Antibody Fv design against a Parcubacteria response regulatory domain

The starting design is an antibody Fv modelled across helices and neighbouring loops of a response regulatory domain-containing protein from the Parcubacteria group. All structures and binding effects here are computed rather than measured.

Target: MIPRPRVLVVDDYALIRDLIVEVLDFCDVTALPHGDEACASVQQVPFDLLIVDFPLRGNAGFELVDAVRAAGYAMPIVAISVRMETLHPQLDELKIPRGQRFVKPFTPGLSGIEGCVTTLLANRPAHVA

Starting design: VH: EVQLVESGGGLVQPGGSLRLSCAASGFTSRNKSFNWVRQAPGKGLEWVSYINNDGSTIYYADSVKGRFTISRDNAKNSLYLQMNSLRAEDTAVYYCARLSVERISIDEYEFIYYWGQGTLVTVSS VL: DIVMTQSPLSLPVTPGEPASISCRSSQSFDDYSYFETLDWYLQKPGQSPQLLIYLVSNRLSGVPDRFSGSGSGTDFTLKISRVEAEDVGVYYCMQNVDIMTFGQGTRLEIK

This is the structural model for those sequences.
Amino acid sequence: MIPRPRVLVVDDYALIRDLIVEVLDFCDVTALPHGDEACASVQQVPFDLLIVDFPLRGNAGFELVDAVRAAGYAMPIVAISVRMETLHPQLDELKIPRGQRFVKPFTPGLSGIEGCVTTLLANRPAHVA
Amino acid sequence: EVQLVESGGGLVQPGGSLRLSCAASGFTSRNKSFNWVRQAPGKGLEWVSYINNDGSTIYYADSVKGRFTISRDNAKNSLYLQMNSLRAEDTAVYYCARLSVERISIDEYEFIYYWGQGTLVTVSS
Amino acid sequence: DIVMTQSPLSLPVTPGEPASISCRSSQSFDDYSYFETLDWYLQKPGQSPQLLIYLVSNRLSGVPDRFSGSGSGTDFTLKISRVEAEDVGVYYCMQNVDIMTFGQGTRLEIK
């Protein structure tokens, strides 16, 4: 009866997009390569969770988060990066919790991002139609 | 057993058309990205086209743009390549390649591209 | 466009001796945007390509430990510590950023 969670993944790397789609097979996943498409998609689709690569080509990951929050969306945001340790100060400024940041390609560590996403989806507010 | 089977190759004259198919079977998950990769006789591997899980992202090699169209039918777990305005330089074995992410433990996985056996396309007068 | 350049293109080896294949990318990727996504394939005569190593250095299950991959930035290497007769074929490096980009191939032969 409950609709499948809707998740947006934004990463310009196809391998990571495919990995996330496989791991979150219990979700309705939209996987996009670019921040501009992602901005447009968020305004049209009520996503329950975002997974965003940082930096997504230039500052596009930061711009996406700013746009989501400026529009009043409250869905949780999970940050992913190859070099996450160097991004913590910038992500602190975006107020993305430390427990929602993961190092690509998640080898090891796959269960960490799965568990995080599952927990965030279980705690999400109900969608307003 | 996971399997990819290409079909639709054959002999065609320059300017002609062919439609290649790739049937996927034995995979536990569906809706993965696919690539077409070709290999001209005696030559190396050349990427041709990419399509993501739902068909919303599609890329083509410059050498085939405007002539080839990739598509998929997720209900049939099948991939297609429509090839129009064929040229002699399109002569090759055409492979489909599907990414599978294989879980080997709770915390580890492998990226595996599965490849079909290929289908030969010959463009000759 | 990214170009992957392999060296050497032909590699005759005596069985039991080591072999090394170099692969160089024409572009270096930002460590923040991409990780080293360099795969190695072997195509044995008459067969489809087989994955050996993914993400620079990870051996696929069932690949002998005499195969190893390394590298970063633009320079990557496949090493075979002791070549066996079954290792004959063409080796390709492939970088998968948005599309699959293959090197020219290195033909390994027993001399």
């Amino acid at each position: 009866m409950i609709p499948r969670p809707r998740v947006l993944v934004v990463d310009d790397y196809a391998l990571i997009r495919d990995l996330i789609v496989e791991v979150l097979d219990f979700c309705d996943v939209t996987a996009l390569p670019h921040g501009d498409e992602a901005c447009a998609s968020v305004q049209q689709v009520p996503f329950d969770l975002l997974i965003v690569d940082f930096p997504l080509r230039g500052n596009a990951g930061f711009e996406l988060v700013d746009a989501v929050r400026a529009a009043g969306y409250a869905m949780p945001i999970v940050a992913i990066s190859v070099r996450m340790e160097t991004l913590h100060p910038q992500l602190d400024e975006l107020k993305i919790p430390r427990g929602q940041r993961f190092v690509k390609p998640f080898t090891p560590g796959l269960s960490g991002i799965e568990g995080c996403v599952t927990t965030l989806l279980a705690n999400r507010p109900a969608h307003v139609a | 057993e996971v399997q990819l089977v290409e079909s639709g190759g054959g002999l065609v004259q320059p300017g002609g058309s062919l439609r290649l198919s790739c049937a996927a079977s034995g995979f536990t998950s569906r809706n993965k990205s696919f690539n077409w990769v070709r290999q001209a006789p005696g030559k190396g591997l050349e990427w041709v086209s990419y399509i993501n899980n739902d068909g919303s992202t599609i890329y083509y090699a410059d050498s085939v743009k405007g002539r080839f169209t990739i598509s998929r039918d997720n209900a049939k777990n099948s991939l297609y390549l429509q090839m129009n305005s064929l040229r002699a330089e399109d002569t090759a074995v055409y492979y489909c390649a599907r990414l599978s992410v294989e879980r080997i433990s709770i915390d580890e996985y492998e990226f595996i591209y599965y490849w079909g056996q290929g289908t030969l396309v010959t463009v000759s007068s | 466009d990214i170009v992957m350049t392999q060296s050497p293109l032909s590699l005759p080896v005596t069985p039991g001796e080591p072999a090394s294949i170099s692969c160089r990318s024409s572009q270096s990727f930002d460590d923040y945007s991409y990780f080293e996504t360099l795969d190695w394939y072997l195509q044995k005569p008459g067969q489809s390509p087989q994955l050996l190593i993914y993400l620079v250095s990870n051996r696929l299950s069932g690949v002998p430990d005499r195969f190893s991959g390394s590298g970063s930035g633009t320079d990557f290497t496949l090493k075979i510590s002791r070549v066996e007769a079954e290792d004959v074929g063409v080796y390709y490096c492939m970088q998968n950023v948005d599309i699959m980009t293959f090197g020219q191939g290195t033909r390994l032969e027993i001399k």

Binder residues carry H: (heavy) or L: (light), target residues have no prefix, and numbering is sequential along each chain. H:S33 hydrogen-bonds to D18, H:K32 forms a salt bridge with E22, and H:F111 covers L15 and L19. H:D107 and H:Y109 engage the stretch from P105 to S111, while H:R103 pairs with E114. CDR-L1 gathers around Y13. Each trial is compared with the best design so far, called the reference.

Trial 1, H:S33→A + L:Y34→H, is predicted to be tolerated, ranking about level, and the reference stays. Hydrogen bonds to D18 and D12 disappear, suggesting that neither is essential here.

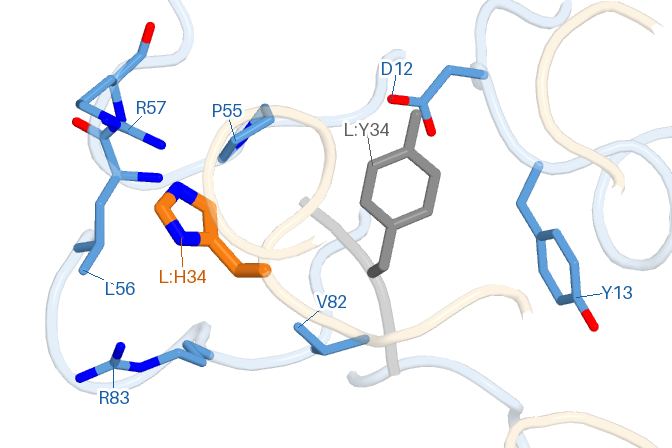
L:Y34→H is shown near D12, Y13, R57 and V82, with the old side chain gray, the new one orange and target residues blue. Throughout, dashed lines are the polar contacts of just the one model drawn; the description keeps to bonds found in a majority of the models.

Trial 2, H:S33→R + H:Y109→N, ranks far worse. The tyrosine lies against L19, P105, F106, T107 and L110, a largely nonpolar surface that asparagine probably cannot cover. Neither new residue can be placed reliably, so the cause remains uncertain.

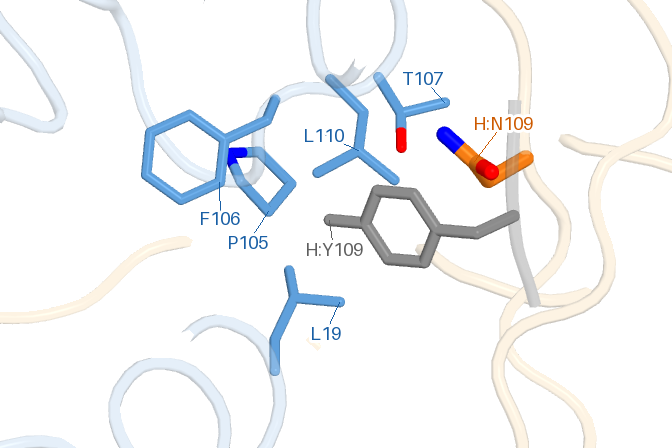
H:Y109→N is shown with L19, P105, F106 and L110.

Trial 3, H:T57→V + L:Y32→D, is predicted to bind more tightly and becomes the reference. Valine settles against P33, which threonine only grazes. Aspartate trades the tyrosine's packing on P55 and T86 for a salt bridge with R83. Either the nonpolar match or the charge pair could explain the gain.

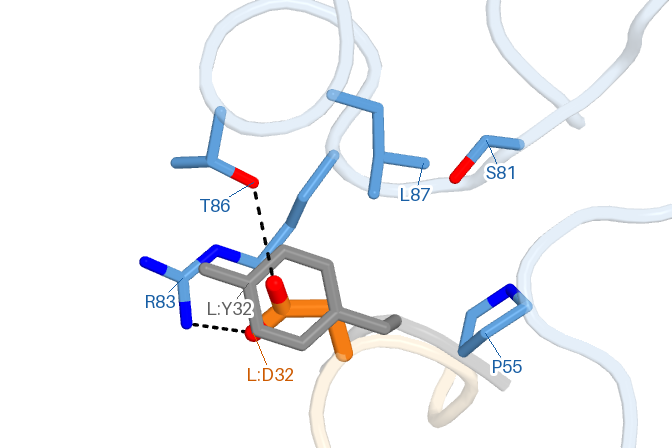
L:Y32→D is shown with P55, R83 and T86.

In trial 4, H:S56→E + H:D107→S is predicted to be damaging. The aspartate hydrogen-bonds to the backbone of G109, L110 and S111, at the start of a helix, where negative charge is generally welcome. Serine scarcely reaches this site, and H:E56 finds no lasting partner to compensate.

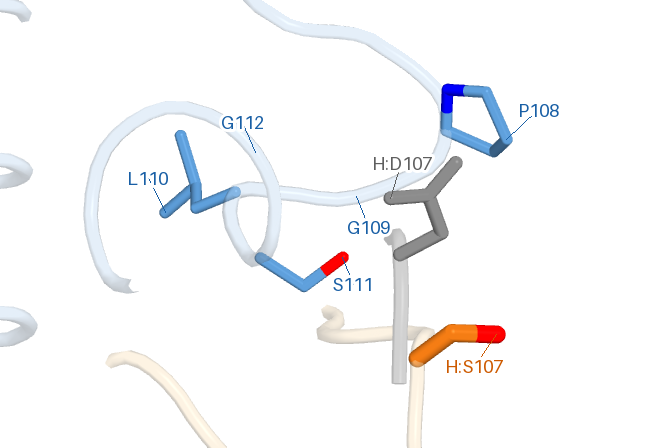
H:D107→S is shown with G109, L110 and S111.

Trial 5, L:S33→N + L:Y34→H, is predicted to stabilize the complex, and both edits carry forward. Two marginal contacts become specific ones. The longer asparagine hydrogen-bonds to D53, S81 and the backbone of F54 and V82, while histidine bonds to Y13. An amide both donates and accepts hydrogen bonds, which plausibly suits this polar site. Elsewhere, H:Y50 gains a bond to D18 and H:Y59 one to R17.

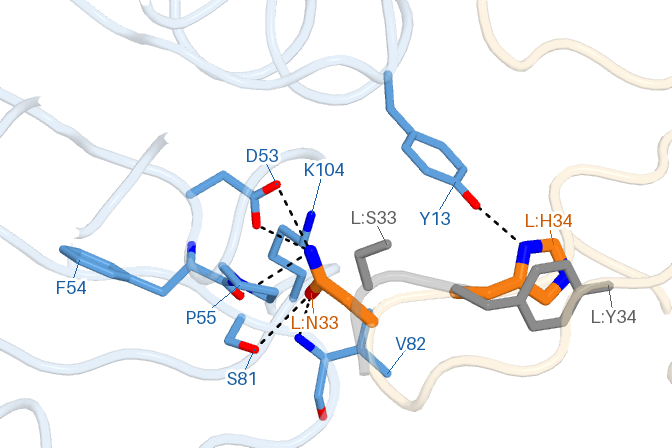
L:S33→N + L:Y34→H is shown with Y13, D53, F54, S81 and V82.

Trial 6, H:I106→F + L:F35→V, is expected to give a weaker binder. H:F106 rests on S111 as isoleucine does. L:V35 keeps Y13 and V82 and touches K104, but loses I16 and P105, so reduced hydrophobic coverage is a likely cost.

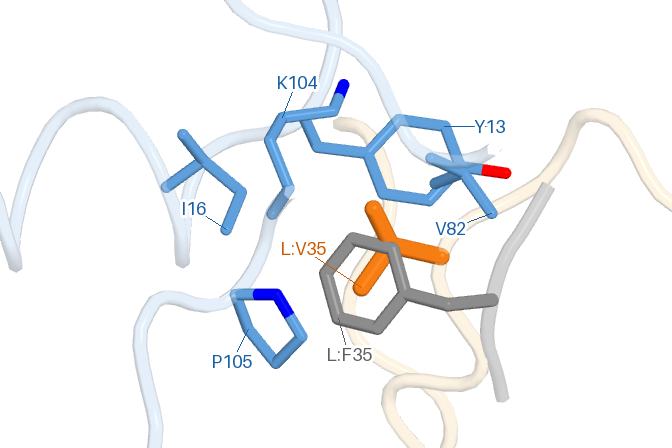
L:F35→V is shown with Y13, I16, V82 and P105.

Trial 7, H:S100→I + L:L55→R, ranks worse. Both original residues are peripheral; isoleucine makes no stable contact, and arginine only brushes P105 and T107. These local changes explain little, though H:R30 also approaches the like-charged R4 and H:Y59 loses its bond to R17.

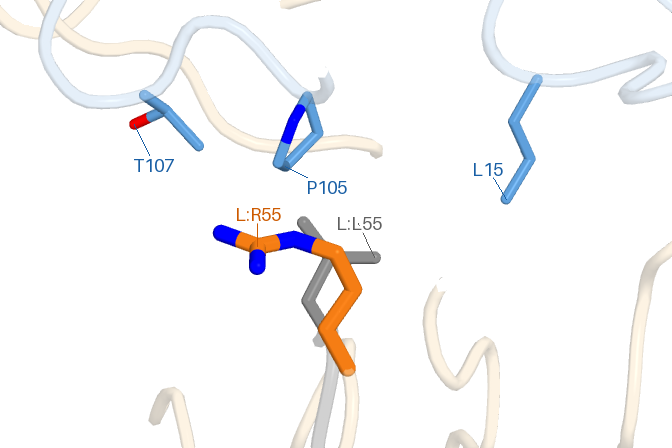
L:L55→R is shown with L15, P105 and T107.

Trial 8, L:H34→Y + L:V97→T, is predicted to bind more weakly. Restoring tyrosine removes the hydrogen bond to Y13. Threonine, shaped like valine but polar, loses both packing on Y13 and a backbone bond with A14. L:N33 also releases D53 and F54, suggesting a wider loosening of the light chain's grip.

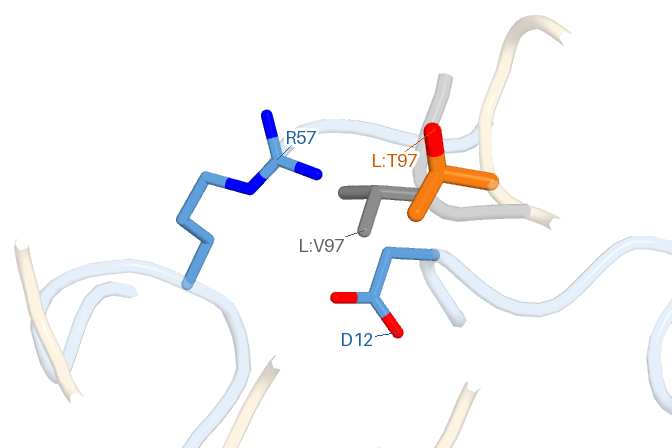
L:V97→T is shown near D12 and R57, with the old binder laid onto the new pose.

In trial 9, H:Y50→W + H:D107→N is predicted to be severely damaging. Tryptophan lies against A14 and R17 but lacks the tyrosine's bond to D18. Asparagine retains a bond to S111 yet loses the backbone network. Because it is close to aspartate in size, this hints that the carboxylate matters, although the tryptophan may share the blame.

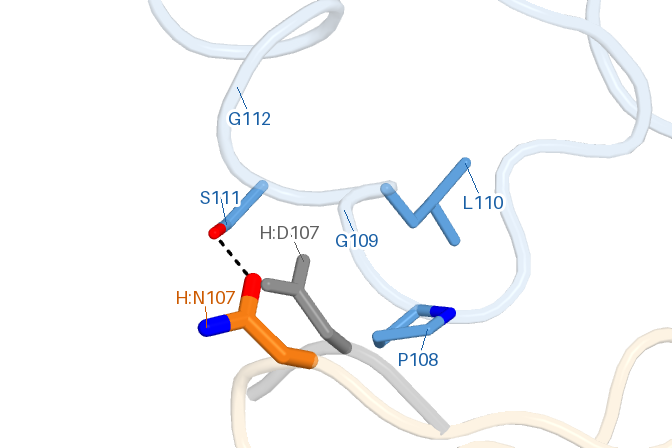
H:D107→N is shown with G109, L110 and S111.

Trial 10, H:S33→P + H:I106→M, ranks far worse. Methionine gains a backbone bond with S111, but proline only leans on D18, and the bonds from H:Y50 and H:Y59 disappear. Since the serine hydroxyl is dispensable in trial 1, proline's backbone constraint is a likelier problem than the missing hydroxyl.

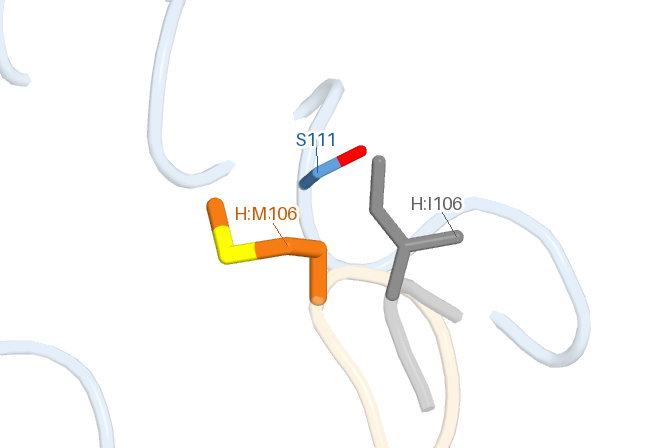
H:I106→M is shown beside S111.

Trial 11, H:Y59→W + L:D32→L, is predicted to destabilize the complex greatly. Tryptophan exchanges the R17 hydrogen bond for packing on P33, and leucine loses contact with R83. Both target arginines thus lose an oxygen-bearing partner, which a new bond from H:Y50 to R17 apparently cannot offset.

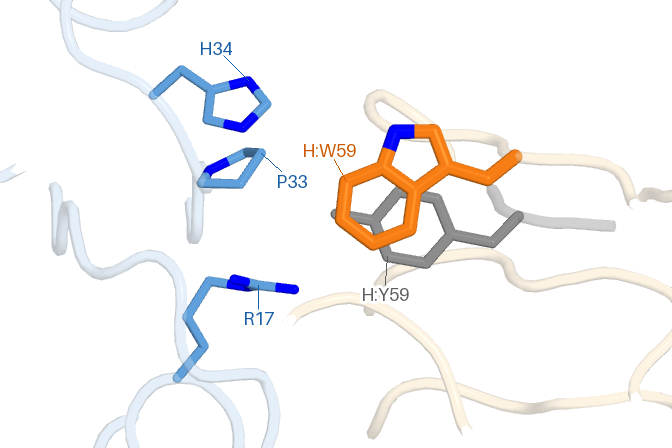
H:Y59→W is shown with the target's R17, P33 and H34.

With H:F111→H + L:F35→V, trial 12 is expected to yield a weaker binder. The more polar histidine loses L19 and only skims L15, while valine again gives up I16 and P105. Both edits thin the nonpolar packing, and either may contribute.

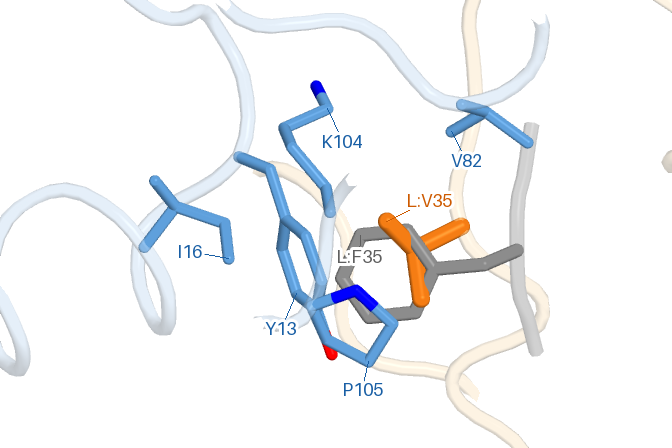
L:F35→V is shown with Y13, I16, V82, K104 and P105.

Trial 13, H:R103→L + L:V97→L, is predicted to bind more weakly. Removing arginine ends the E114 salt bridge and most contact with L110. L:L97 still meets Y13 but loses the backbone bond with A14, perhaps because its extra bulk shifts the loop.

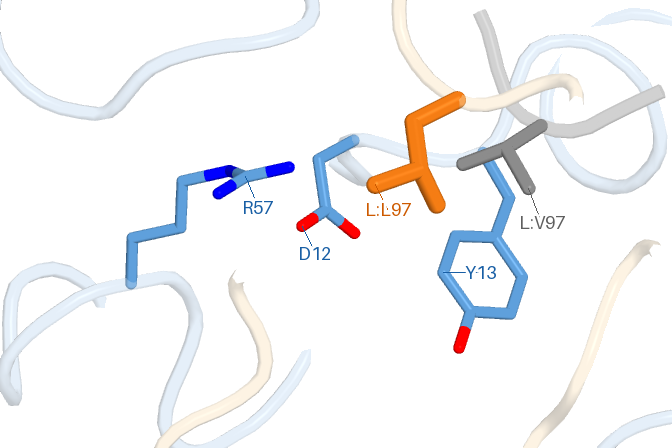
L:V97→L is shown with D12, Y13 and R57.

Trial 14, H:S33→A + H:N53→H, is predicted to be advantageous and becomes the reference. Alanine sits against D18 without the serine's hydrogen bond. Histidine preserves the asparagine's packing on V21 and its bond to the V29 backbone. The contacts offer no clear explanation for the gain.

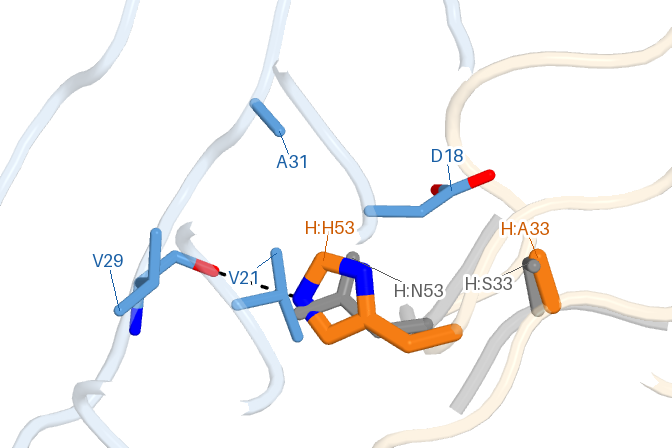
H:S33→A + H:N53→H is shown with D18, V21, V29 and A31.

Trial 15, H:E108→G + H:F111→R, ranks worse. Arginine keeps L15 but loses L19, and its charge probably suits this leucine patch poorly. Neither H:E108 nor its replacement holds a steady contact, though glycine could make the loop more flexible.

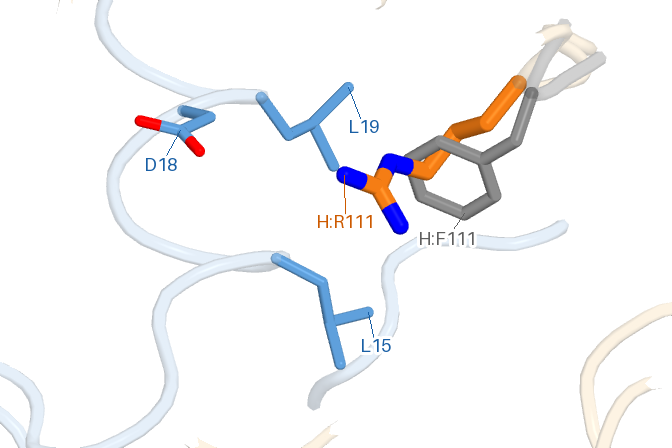
H:F111→R is shown with L15, D18 and L19.

The best design comes from trial 14 and carries H:S33→A + H:N53→H + H:T57→V + L:Y32→D + L:S33→N + L:Y34→H. It ranks far better than the start, and its interface is predicted with confidence.

Final design: VH: EVQLVESGGGLVQPGGSLRLSCAASGFTSRNKAFNWVRQAPGKGLEWVSYINHDGSVIYYADSVKGRFTISRDNAKNSLYLQMNSLRAEDTAVYYCARLSVERISIDEYEFIYYWGQGTLVTVSS VL: DIVMTQSPLSLPVTPGEPASISCRSSQSFDDDNHFETLDWYLQKPGQSPQLLIYLVSNRLSGVPDRFSGSGSGTDFTLKISRVEAEDVGVYYCMQNVDIMTFGQGTRLEIK

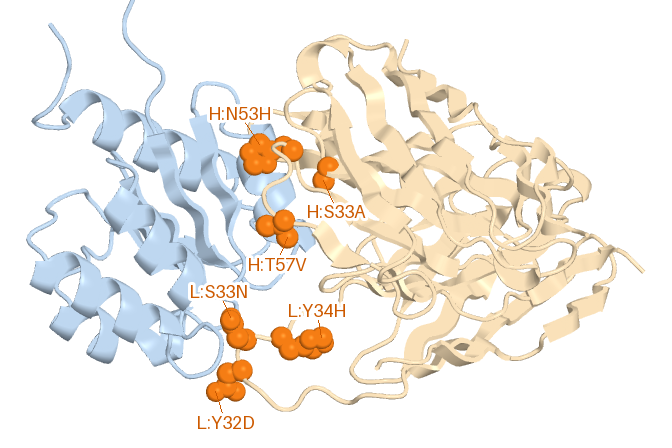
The whole complex is shown with the target pale blue, the binder pale orange and side chains that differ from the start as orange spheres.

Because edits come in pairs, preferences at single positions are inferences. The predictions favor aromatic cover on the nonpolar patches: H:Y109 on L19, F106 and L110, H:F111 on L15 and L19, and L:F35 on Y13, I16, V82 and P105. Around these they favor matched charges, with H:D107 at the G109 to S111 backbone, H:R103 at E114 and L:D32 at R83.

The preferred hydrogen-bonding partners are L:N33 for D53, L:H34 for Y13, H:Y50 for D18, H:Y59 for R17 and H:H53 for the V29 backbone. Compact residues suit H:A33 and L:V97. The predictions argue against shrinking the aromatic anchors or making them polar, neutralizing the matched charges, replacing H:Y50 or H:Y59 with tryptophan, and putting proline or arginine in place of H:A33.